# Fitting a helical minibinder to HNS binding protein

This site on HNS binding protein poses a chemical problem: oily side chains lie among arginines and lysines. A binder must cover the nonpolar surface while accommodating charges that are costly to pull out of water. Here a 63-residue minibinder meets it with two helices.

Target sequence: MAKTLKLNVSFPMSVVVNTETCKGLEVARAAAREAIKQGTTNGNKRDFMLNVFASDKTTEEVLEIIIRSGVRQLVREELTREMTNDETRATVGDIKVSFEDSSVLARSCDCNACFECKIARGGSDE

Starting binder: SKKLLKEYKEGKKEVEADIKEAKKAYEASKGKSPSYHMEMKINLGGLYFERAFVEDLIMMEEQ

Predicted structure:
């Protein structure tokens, strides 16, 4: 009798995006804005990437969407391919990706004693 | 907004329909020239990325 095993997997990941790629994204965003201005688009339903590039989101916000989307697509594809063979068939569901909040990295202390930590907690308690 | 969420969901459905067709083309390409097979693989991969992208937009709009 065949067996079905259901599992959840999570792991940390670090991605470094070099300066040249960041600059390339800025150029692509400018091009997207120009395409919208000139009306050379694909139509409402398929313009969602173009509209995100042209939006008022920060380049960091756009990078997070690109990276999350790319990781979800790549991991799903590679796991399905590598784990499916004559003996097994793998199905990969939605991949959950979250980013650590880089604006929080600057906190040097996370305790109950110091003024900065008390302010952070007090603000949320109020 | 509700209008934007509806547009994303409709766009996702279009991408999914294209993925169905691209899967067929990719499988059929396995017996063809290596350049054609690679082209079909790249096309399918692009559609998977497009789906993942709009899925992110839907999730962001629903929160």
């Amino acid at each position: 009798m065949a067996k079905t095993l259901k599992l959840n997997v999570s792991f940390p990941m670090s991605v470094v995006v070099n300066t040249e790629t960041c600059k390339g994204l800025e150029v692509a965003r400018a091009a997207a804005r120009e395409a919208i201005k000139q009306g050379t688009t694909n139509g409402n339903k398929r313009d969602f990437m173009l509209n995100v590039f042209a939006s008022d989101k920060t380049t960091e916000e756009v990078l997070e969407i690109i990276i999350r989307s790319g990781v979800r697509q790549l991991v799903r594809e590679e796991l399905t391919r590598e784990m499916t063979n004559d003996e097994t068939r793998a199905t990969v569901g939605d991949i959950k990706v979250s980013f650590e909040d880089s604006s929080v990295l600057a906190r040097s202390c996370d305790c109950n004693a110091c003024f900065e930590c008390k302010i952070a907690r007090g603000g949320s308690d109020e | 907004s509700k209008k934007l969420l509806k547009e994303y969901k409709e766009g996702k459905k279009e991408v999914e329909a294209d993925i169905k067709e691209a899967k067929k083309a990719y499988e059929a390409s396995k017996g063809k020239s290596p350049s054609y097979h690679m082209e079909m693989k790249i096309n399918l991969g692009g559609l998977y990325f497009e789906r993942a992208f709009v899925e992110d937009l839907i999730m962001m709009e629903e929160q």

All structures and binding effects below are computed predictions, not measurements. Each candidate is built on the incumbent, the best design so far, and compared with it. Replacements are always in the binder.

## V54I/L57M

Problem: On the binder's second helix, Val54 and Leu57 both touch target Phe48, and Leu57 also meets target Val52. Evaluate the effect of V54I/L57M on predicted affinity.

Solution: Predicted affinity decreases, and no reliable placement emerges. Both replacements remain hydrophobic, so shape may be the difficulty, though neither can be singled out.

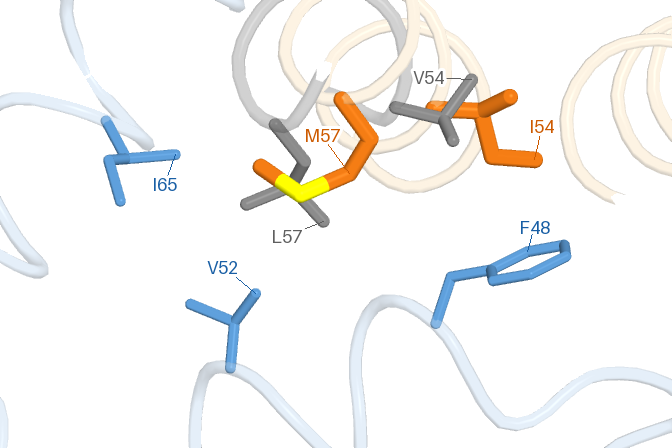
V54I/L57M beside target Phe48, Val52 and Ile65, with old side chains gray, new ones orange and target residues blue. In every panel, a dashed line is a polar contact in that particular model; the description keeps to bonds found in a majority of the models.

## E7N/A52N/F53W

Problem: Binder Glu7 has no steady partner. Ala52 touches target Ser69 and Gln73, and its backbone hydrogen-bonds to target Arg72. Binder Phe53 nestles among target Phe48, Met49, Val52, Ile65 and Ser69. Does E7N/A52N/F53W favor or disfavor binding?

Solution: It strongly disfavors predicted binding and leaves the pose uncertain. Enlarging two neighboring interface residues may crowd the site.

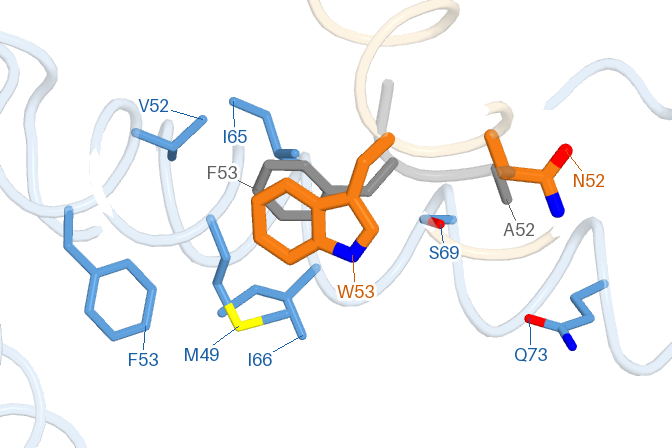
A52N/F53W with target Met49, Val52, Phe53, Ile65, Ser69 and Gln73.

## V15N/D56Q

Problem: Val15, on the first helix, contacts target Arg46 and Phe48; Asp56, on the second, forms a salt bridge with target Arg68. Claim: V15N/D56Q and the incumbent bind about equally. True or false?

Solution: False; the candidate is predicted to bind far worse, without a dependable pose. The amides remove a nonpolar side chain and a negative charge, and either loss could matter.

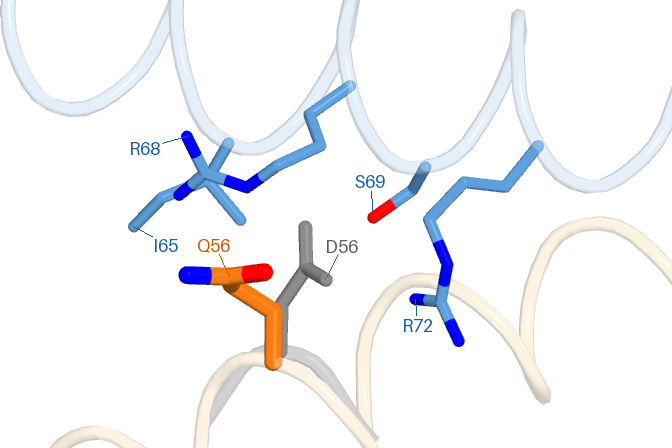
D56Q overlaid on the incumbent's pose, near target Arg68, Ser69 and Arg72.

## D56E

Problem: Binder Asp56 pairs with target Arg68. Compared with the incumbent, does D56E improve binding?

Solution: Yes, predicted binding improves, and D56E is carried forward. Glu56 touches target Arg68 and Ser69 but makes its salt bridge with Arg72. Binder Ala52 and Glu55 also settle against that arginine, although Ala52 loses its backbone hydrogen bond. The extra methylene probably puts the same charge within reach of a better partner.

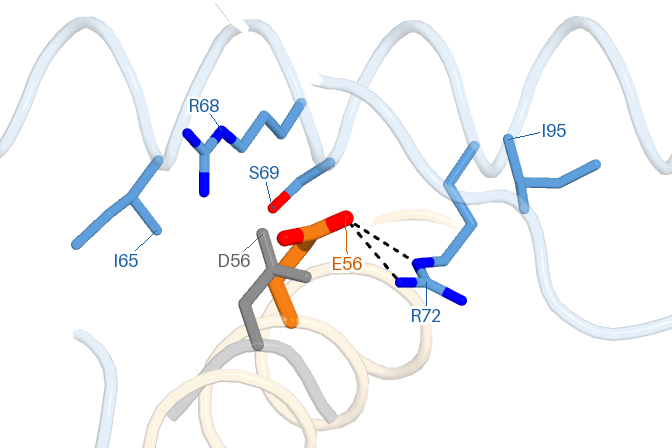
D56E with target Ile65, Arg68, Ser69 and Arg72.

## G45L/R51E/E56M

Problem: The backbone of binder Gly45 hydrogen-bonds to target Gln73, binder Arg51 lies near the like charge of target Arg76, and Glu56 pairs with target Arg72. Does G45L/R51E/E56M make the association less stable?

Solution: Yes, much less stable in the prediction, with no trustworthy pose. Any relief of repulsion at position 51 may be outweighed by losing the carboxylate at 56 or adding bulk at 45.

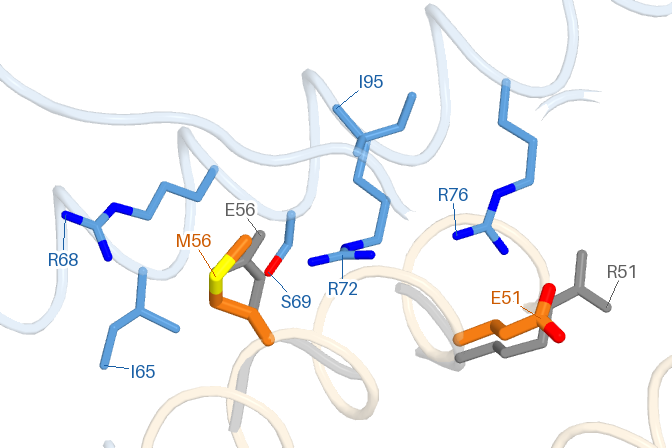
R51E/E56M overlaid on the incumbent's pose, near target Arg68, Arg72 and Arg76.

## K12L/K41D/F49D

Problem: Binder Lys12 and Lys41 lack steady contacts, while Phe49 rests against target Met49, Ser69 and Gly70. Evaluate the effect of K12L/K41D/F49D on affinity.

Solution: Predicted affinity increases, and this candidate becomes the incumbent. The binder shifts, and Asp49 lies against target Arg72 while forming a salt bridge with Arg76. Leu12 grazes target Phe48, and Asp41 brushes target Thr80 and the loop around Thr91. Binder Leu4 and Tyr8 now reach target Asn51, while binder Tyr48 loses contacts. A more negative binder plausibly suits this basic surface, but no replacement earns the credit alone.

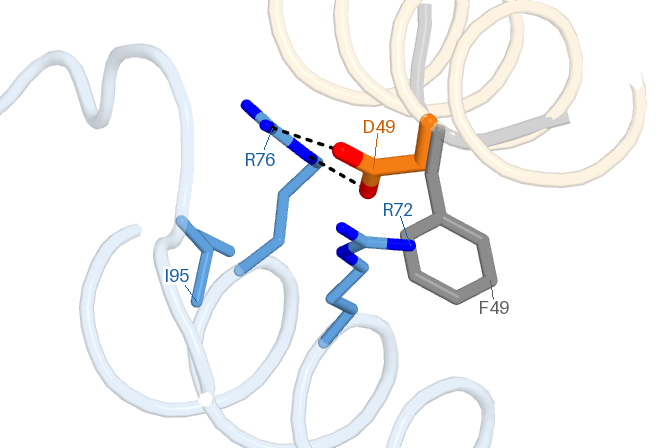
F49D with target Arg72, Arg76 and Ile95, the earlier binder overlaid on the candidate's pose.

## Y8R/F53Y

Problem: Binder Tyr8 touches target Phe48 and Asn51; binder Phe53 touches target Phe48, Met49 and Ile65. Comment on whether Y8R/F53Y favors binding.

Solution: It heavily disfavors computed binding, and the placement is unresolved. A positive charge and an added hydroxyl may both sit poorly against this oily patch.

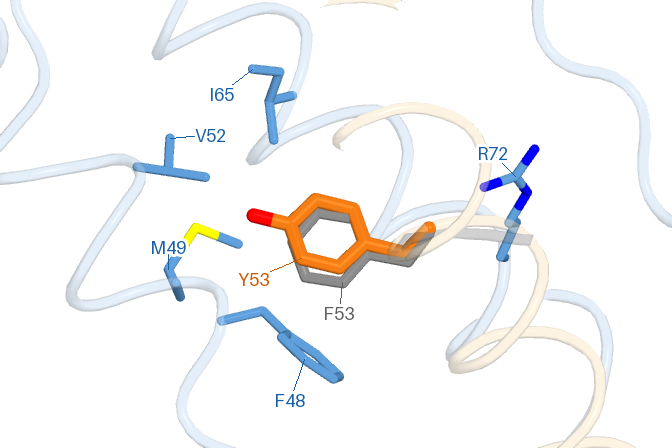
F53Y overlaid on the incumbent's pose, near target Phe48, Met49, Val52 and Ile65.

## Y8L/G11V

Problem: Binder Tyr8 spans target Phe48 and Asn51, and Gly11, a turn along, skims target Lys45, Arg46 and Phe48. Claim: Y8L/G11V binds about as well as the incumbent. True or false?

Solution: False; modelled binding is far worse. Leu8 keeps only target Phe48. Val11 presses on the residues glycine skimmed, but binder Val15 loses target Arg46 and Phe48. The added side chain may prop the helix away.

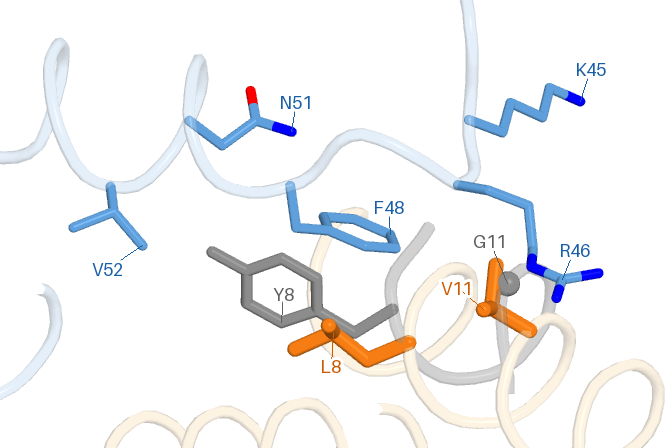
Y8L/G11V with target Lys45, Arg46, Phe48 and Asn51.

## L4M/I42T

Problem: Binder Leu4 meets target Asn51, and Ile42 lies against target Thr80 and Arg81. Does L4M/I42T improve on the incumbent's binding?

Solution: No, predicted binding declines sharply. Met4 retains its partner, but Thr42 has no steady contact. Binder Met38 also loses target Arg81, and Glu14 loses target Lys45. The smaller, polar threonine is the likelier cause, though it is not tested alone.

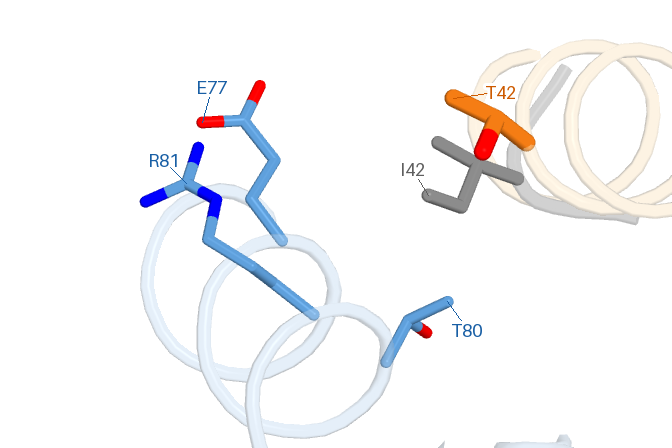
I42T with target Glu77, Thr80 and Arg81.

## L4E/D41Y/D49M

Problem: Binder Leu4 touches target Asn51, Asp41 lightly meets target Thr80 and the nearby loop, and Asp49 pairs with target Arg76. Does L4E/D41Y/D49M destabilize the association?

Solution: Yes, the complex is predicted to be far less stable, and its geometry is uncertain. Methionine cannot supply the salt bridge, although the other replacements may contribute.

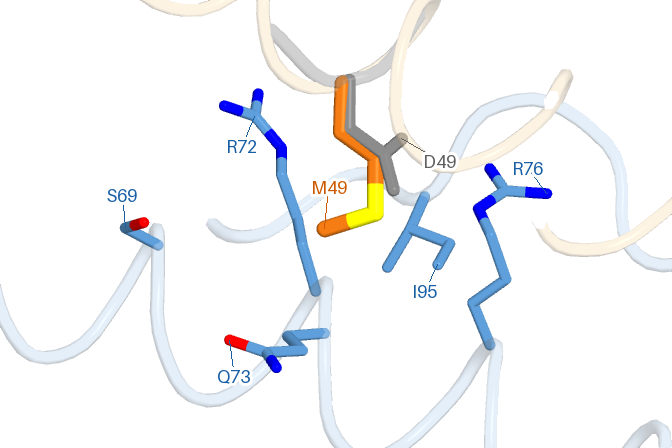
D49M overlaid on the incumbent's pose, near target Arg72, Gln73 and Arg76.

## L4E/G11V

Problem: Binder Leu4 contacts target Asn51, while Gly11 passes lightly over target Lys45, Arg46 and Phe48. Evaluate the effect of L4E/G11V on affinity.

Solution: Computed affinity falls steeply. Glu4 finds no lasting partner. Val11 meets target Lys45 and Phe48, while binder Tyr8 and Val15 both lose Phe48. Again, valine seems to gain contact at its neighbors' expense.

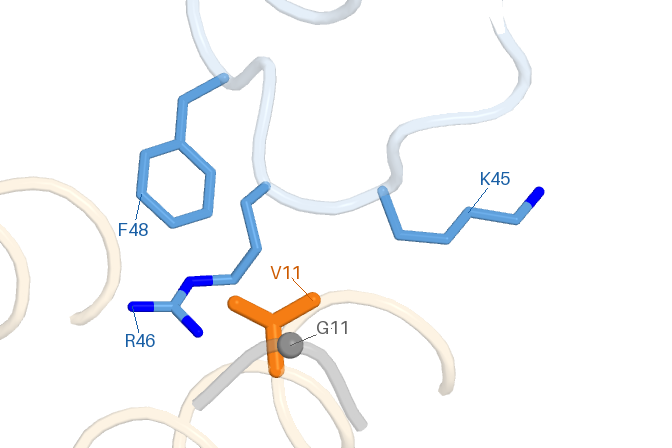
G11V with target Lys45, Arg46 and Phe48.

## E39Y/F53Y

Problem: Binder Glu39 forms a salt bridge with target Arg81, and binder Phe53 sits against target Phe48, Met49 and Ile65. Does E39Y/F53Y favor or disfavor binding?

Solution: It greatly disfavors predicted binding, yielding no credible pose. Removing an ion pair and burying a hydroxyl are both possible costs.

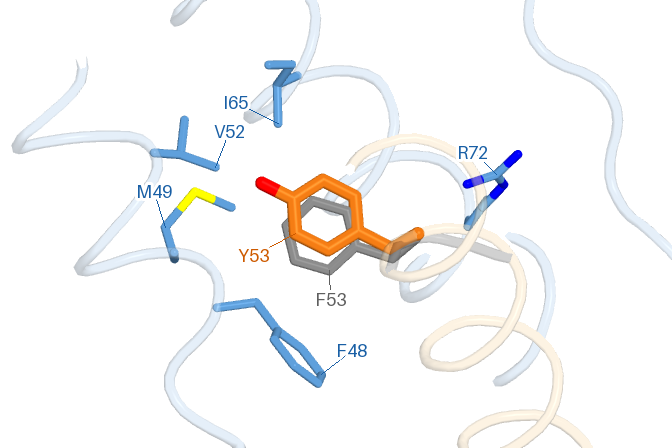
F53Y superimposed on the incumbent's pose, with target Phe48, Met49, Val52 and Ile65.

## V15I

Problem: Binder Val15 contacts target Arg46 and Phe48. Claim: V15I and the incumbent bind about equally. True or false?

Solution: True, their predicted binding is about equal, and the incumbent stays. Ile15 keeps the same partners, suggesting that the extra carbon fits but adds little.

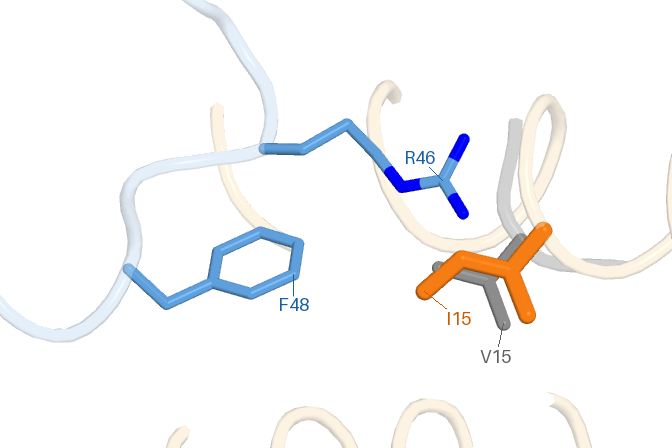
V15I with target Arg46 and Phe48.

## E14Q/D41S/G45D

Problem: Binder Glu14 pairs with target Lys45, and Asp41 brushes target Thr80 and the nearby loop. The backbone of binder Gly45 now hydrogen-bonds to target Arg76. Relative to the incumbent, does E14Q/D41S/G45D improve binding?

Solution: No, expected binding is much weaker. Gln14 touches target Lys45 without a salt bridge, Ser41 makes no steady contact, and Asp45 meets target Arg76 without the backbone bond. Binder His37 and Met38 also lose contacts. An acid beside an arginine apparently cannot offset these losses.

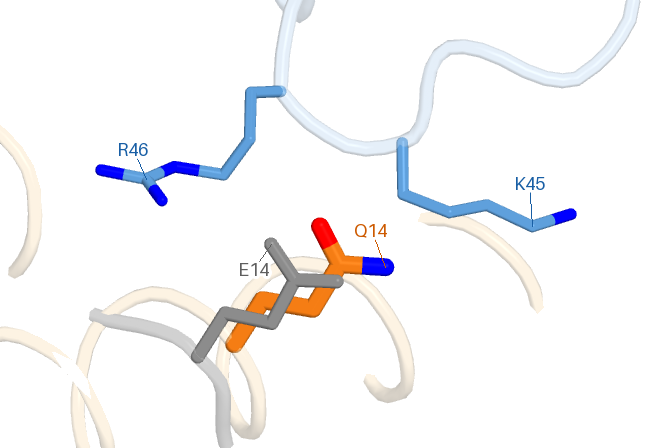
E14Q with target Lys45 and Arg46.

## G11F/E39K/E61Q

Problem: Binder Gly11 skims target Lys45, Arg46 and Phe48. Glu39 and Glu61 form salt bridges with target Arg81 and Lys57, respectively. Does G11F/E39K/E61Q make the association less stable?

Solution: Yes, modelled stability drops greatly, and no convincing pose results. Reversed charge at 39, lost charge at 61 and bulk at 11 could each be responsible.

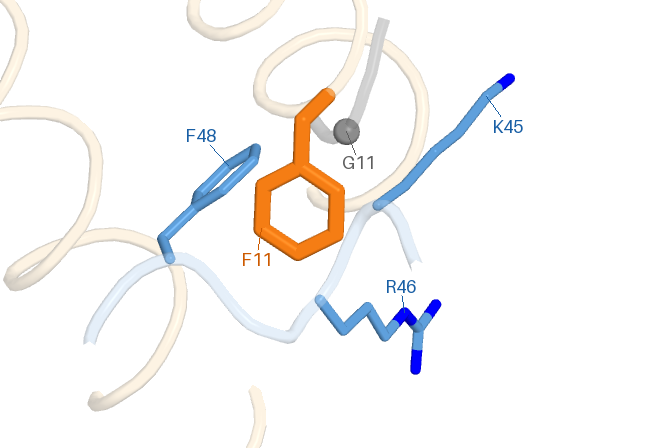
G11F with target Lys45, Arg46 and Phe48.

## Y8S

Problem: Binder Tyr8 lies against target Phe48 and Asn51. Evaluate the effect of Y8S on affinity.

Solution: Predicted affinity decreases. Ser8 only grazes target Phe48, and a new hydrogen bond from binder Glu7 to target Asn51 does not compensate. This lone replacement suggests that tyrosine's broad ring provides useful cover.

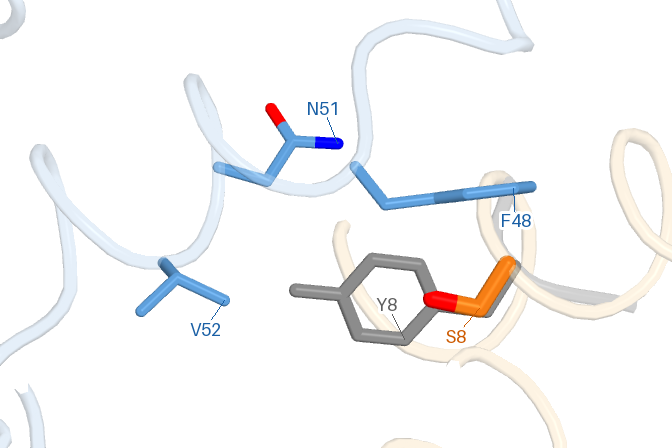
Y8S with target Phe48, Asn51 and Val52.

## L4A/F53M

Problem: Binder Leu4 touches target Asn51, and binder Phe53 touches target Phe48, Met49 and Ile65. Comment on whether L4A/F53M favors binding.

Solution: It favors predicted binding, and both replacements are kept. Ala4 still meets target Asn51, which gains a hydrogen bond from binder Glu7. Met53 retains only target Met49, and binder His37 loses target Arg89, so the contacts do not readily explain the gain. Slimmer side chains may let the helices settle, but the two effects cannot be separated.

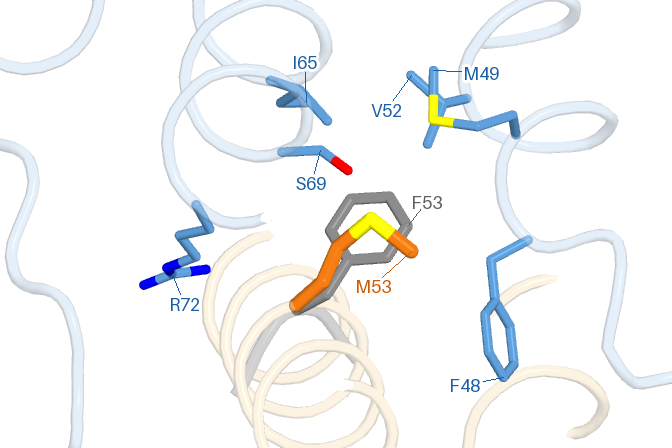
F53M with target Phe48, Met49, Val52 and Ile65.

## What the target asks of a binder

The best design combines D56E, K12L/K41D/F49D and L4A/F53M. It is predicted to bind far better than the starting binder, with a confidently modelled interface.

Final binder: SKKALKEYKEGLKEVEADIKEAKKAYEASKGKSPSYHMEMDINLGGLYDERAMVEELIMMEEQ

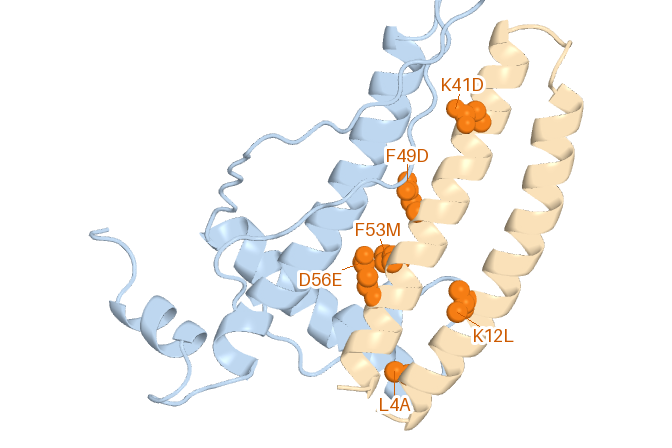
The final complex, with the target pale blue, the binder pale orange and side chains that differ from the start as orange spheres.

The predictions favor nonpolar cover surrounded by well-placed acids. Binder Tyr8, Val15 and Val54 gather around target Phe48, with a broad ring preferred at 8 and isoleucine tolerated at 15. Binder Met53, Leu57 and Met60 cover target Met49, Val52 and Ile65, respectively, while Met38 and Ile42 offer nonpolar surface to target Thr80 and Arg81.

Among the acids, binder Glu56 pairs with target Arg72, and its advantage over aspartate is shown in isolation. Binder Asp49 pairs with target Arg76, Asp18 and Glu50 with target Arg46, Glu39 with target Arg81, and Glu61 with target Lys57.

The predictions argue against removing these charges, enlarging binder Gly11 or Gly45, putting a polar residue at 42, or placing tyrosine or tryptophan at 53. These warnings come from combined replacements, so each is an inference about its position.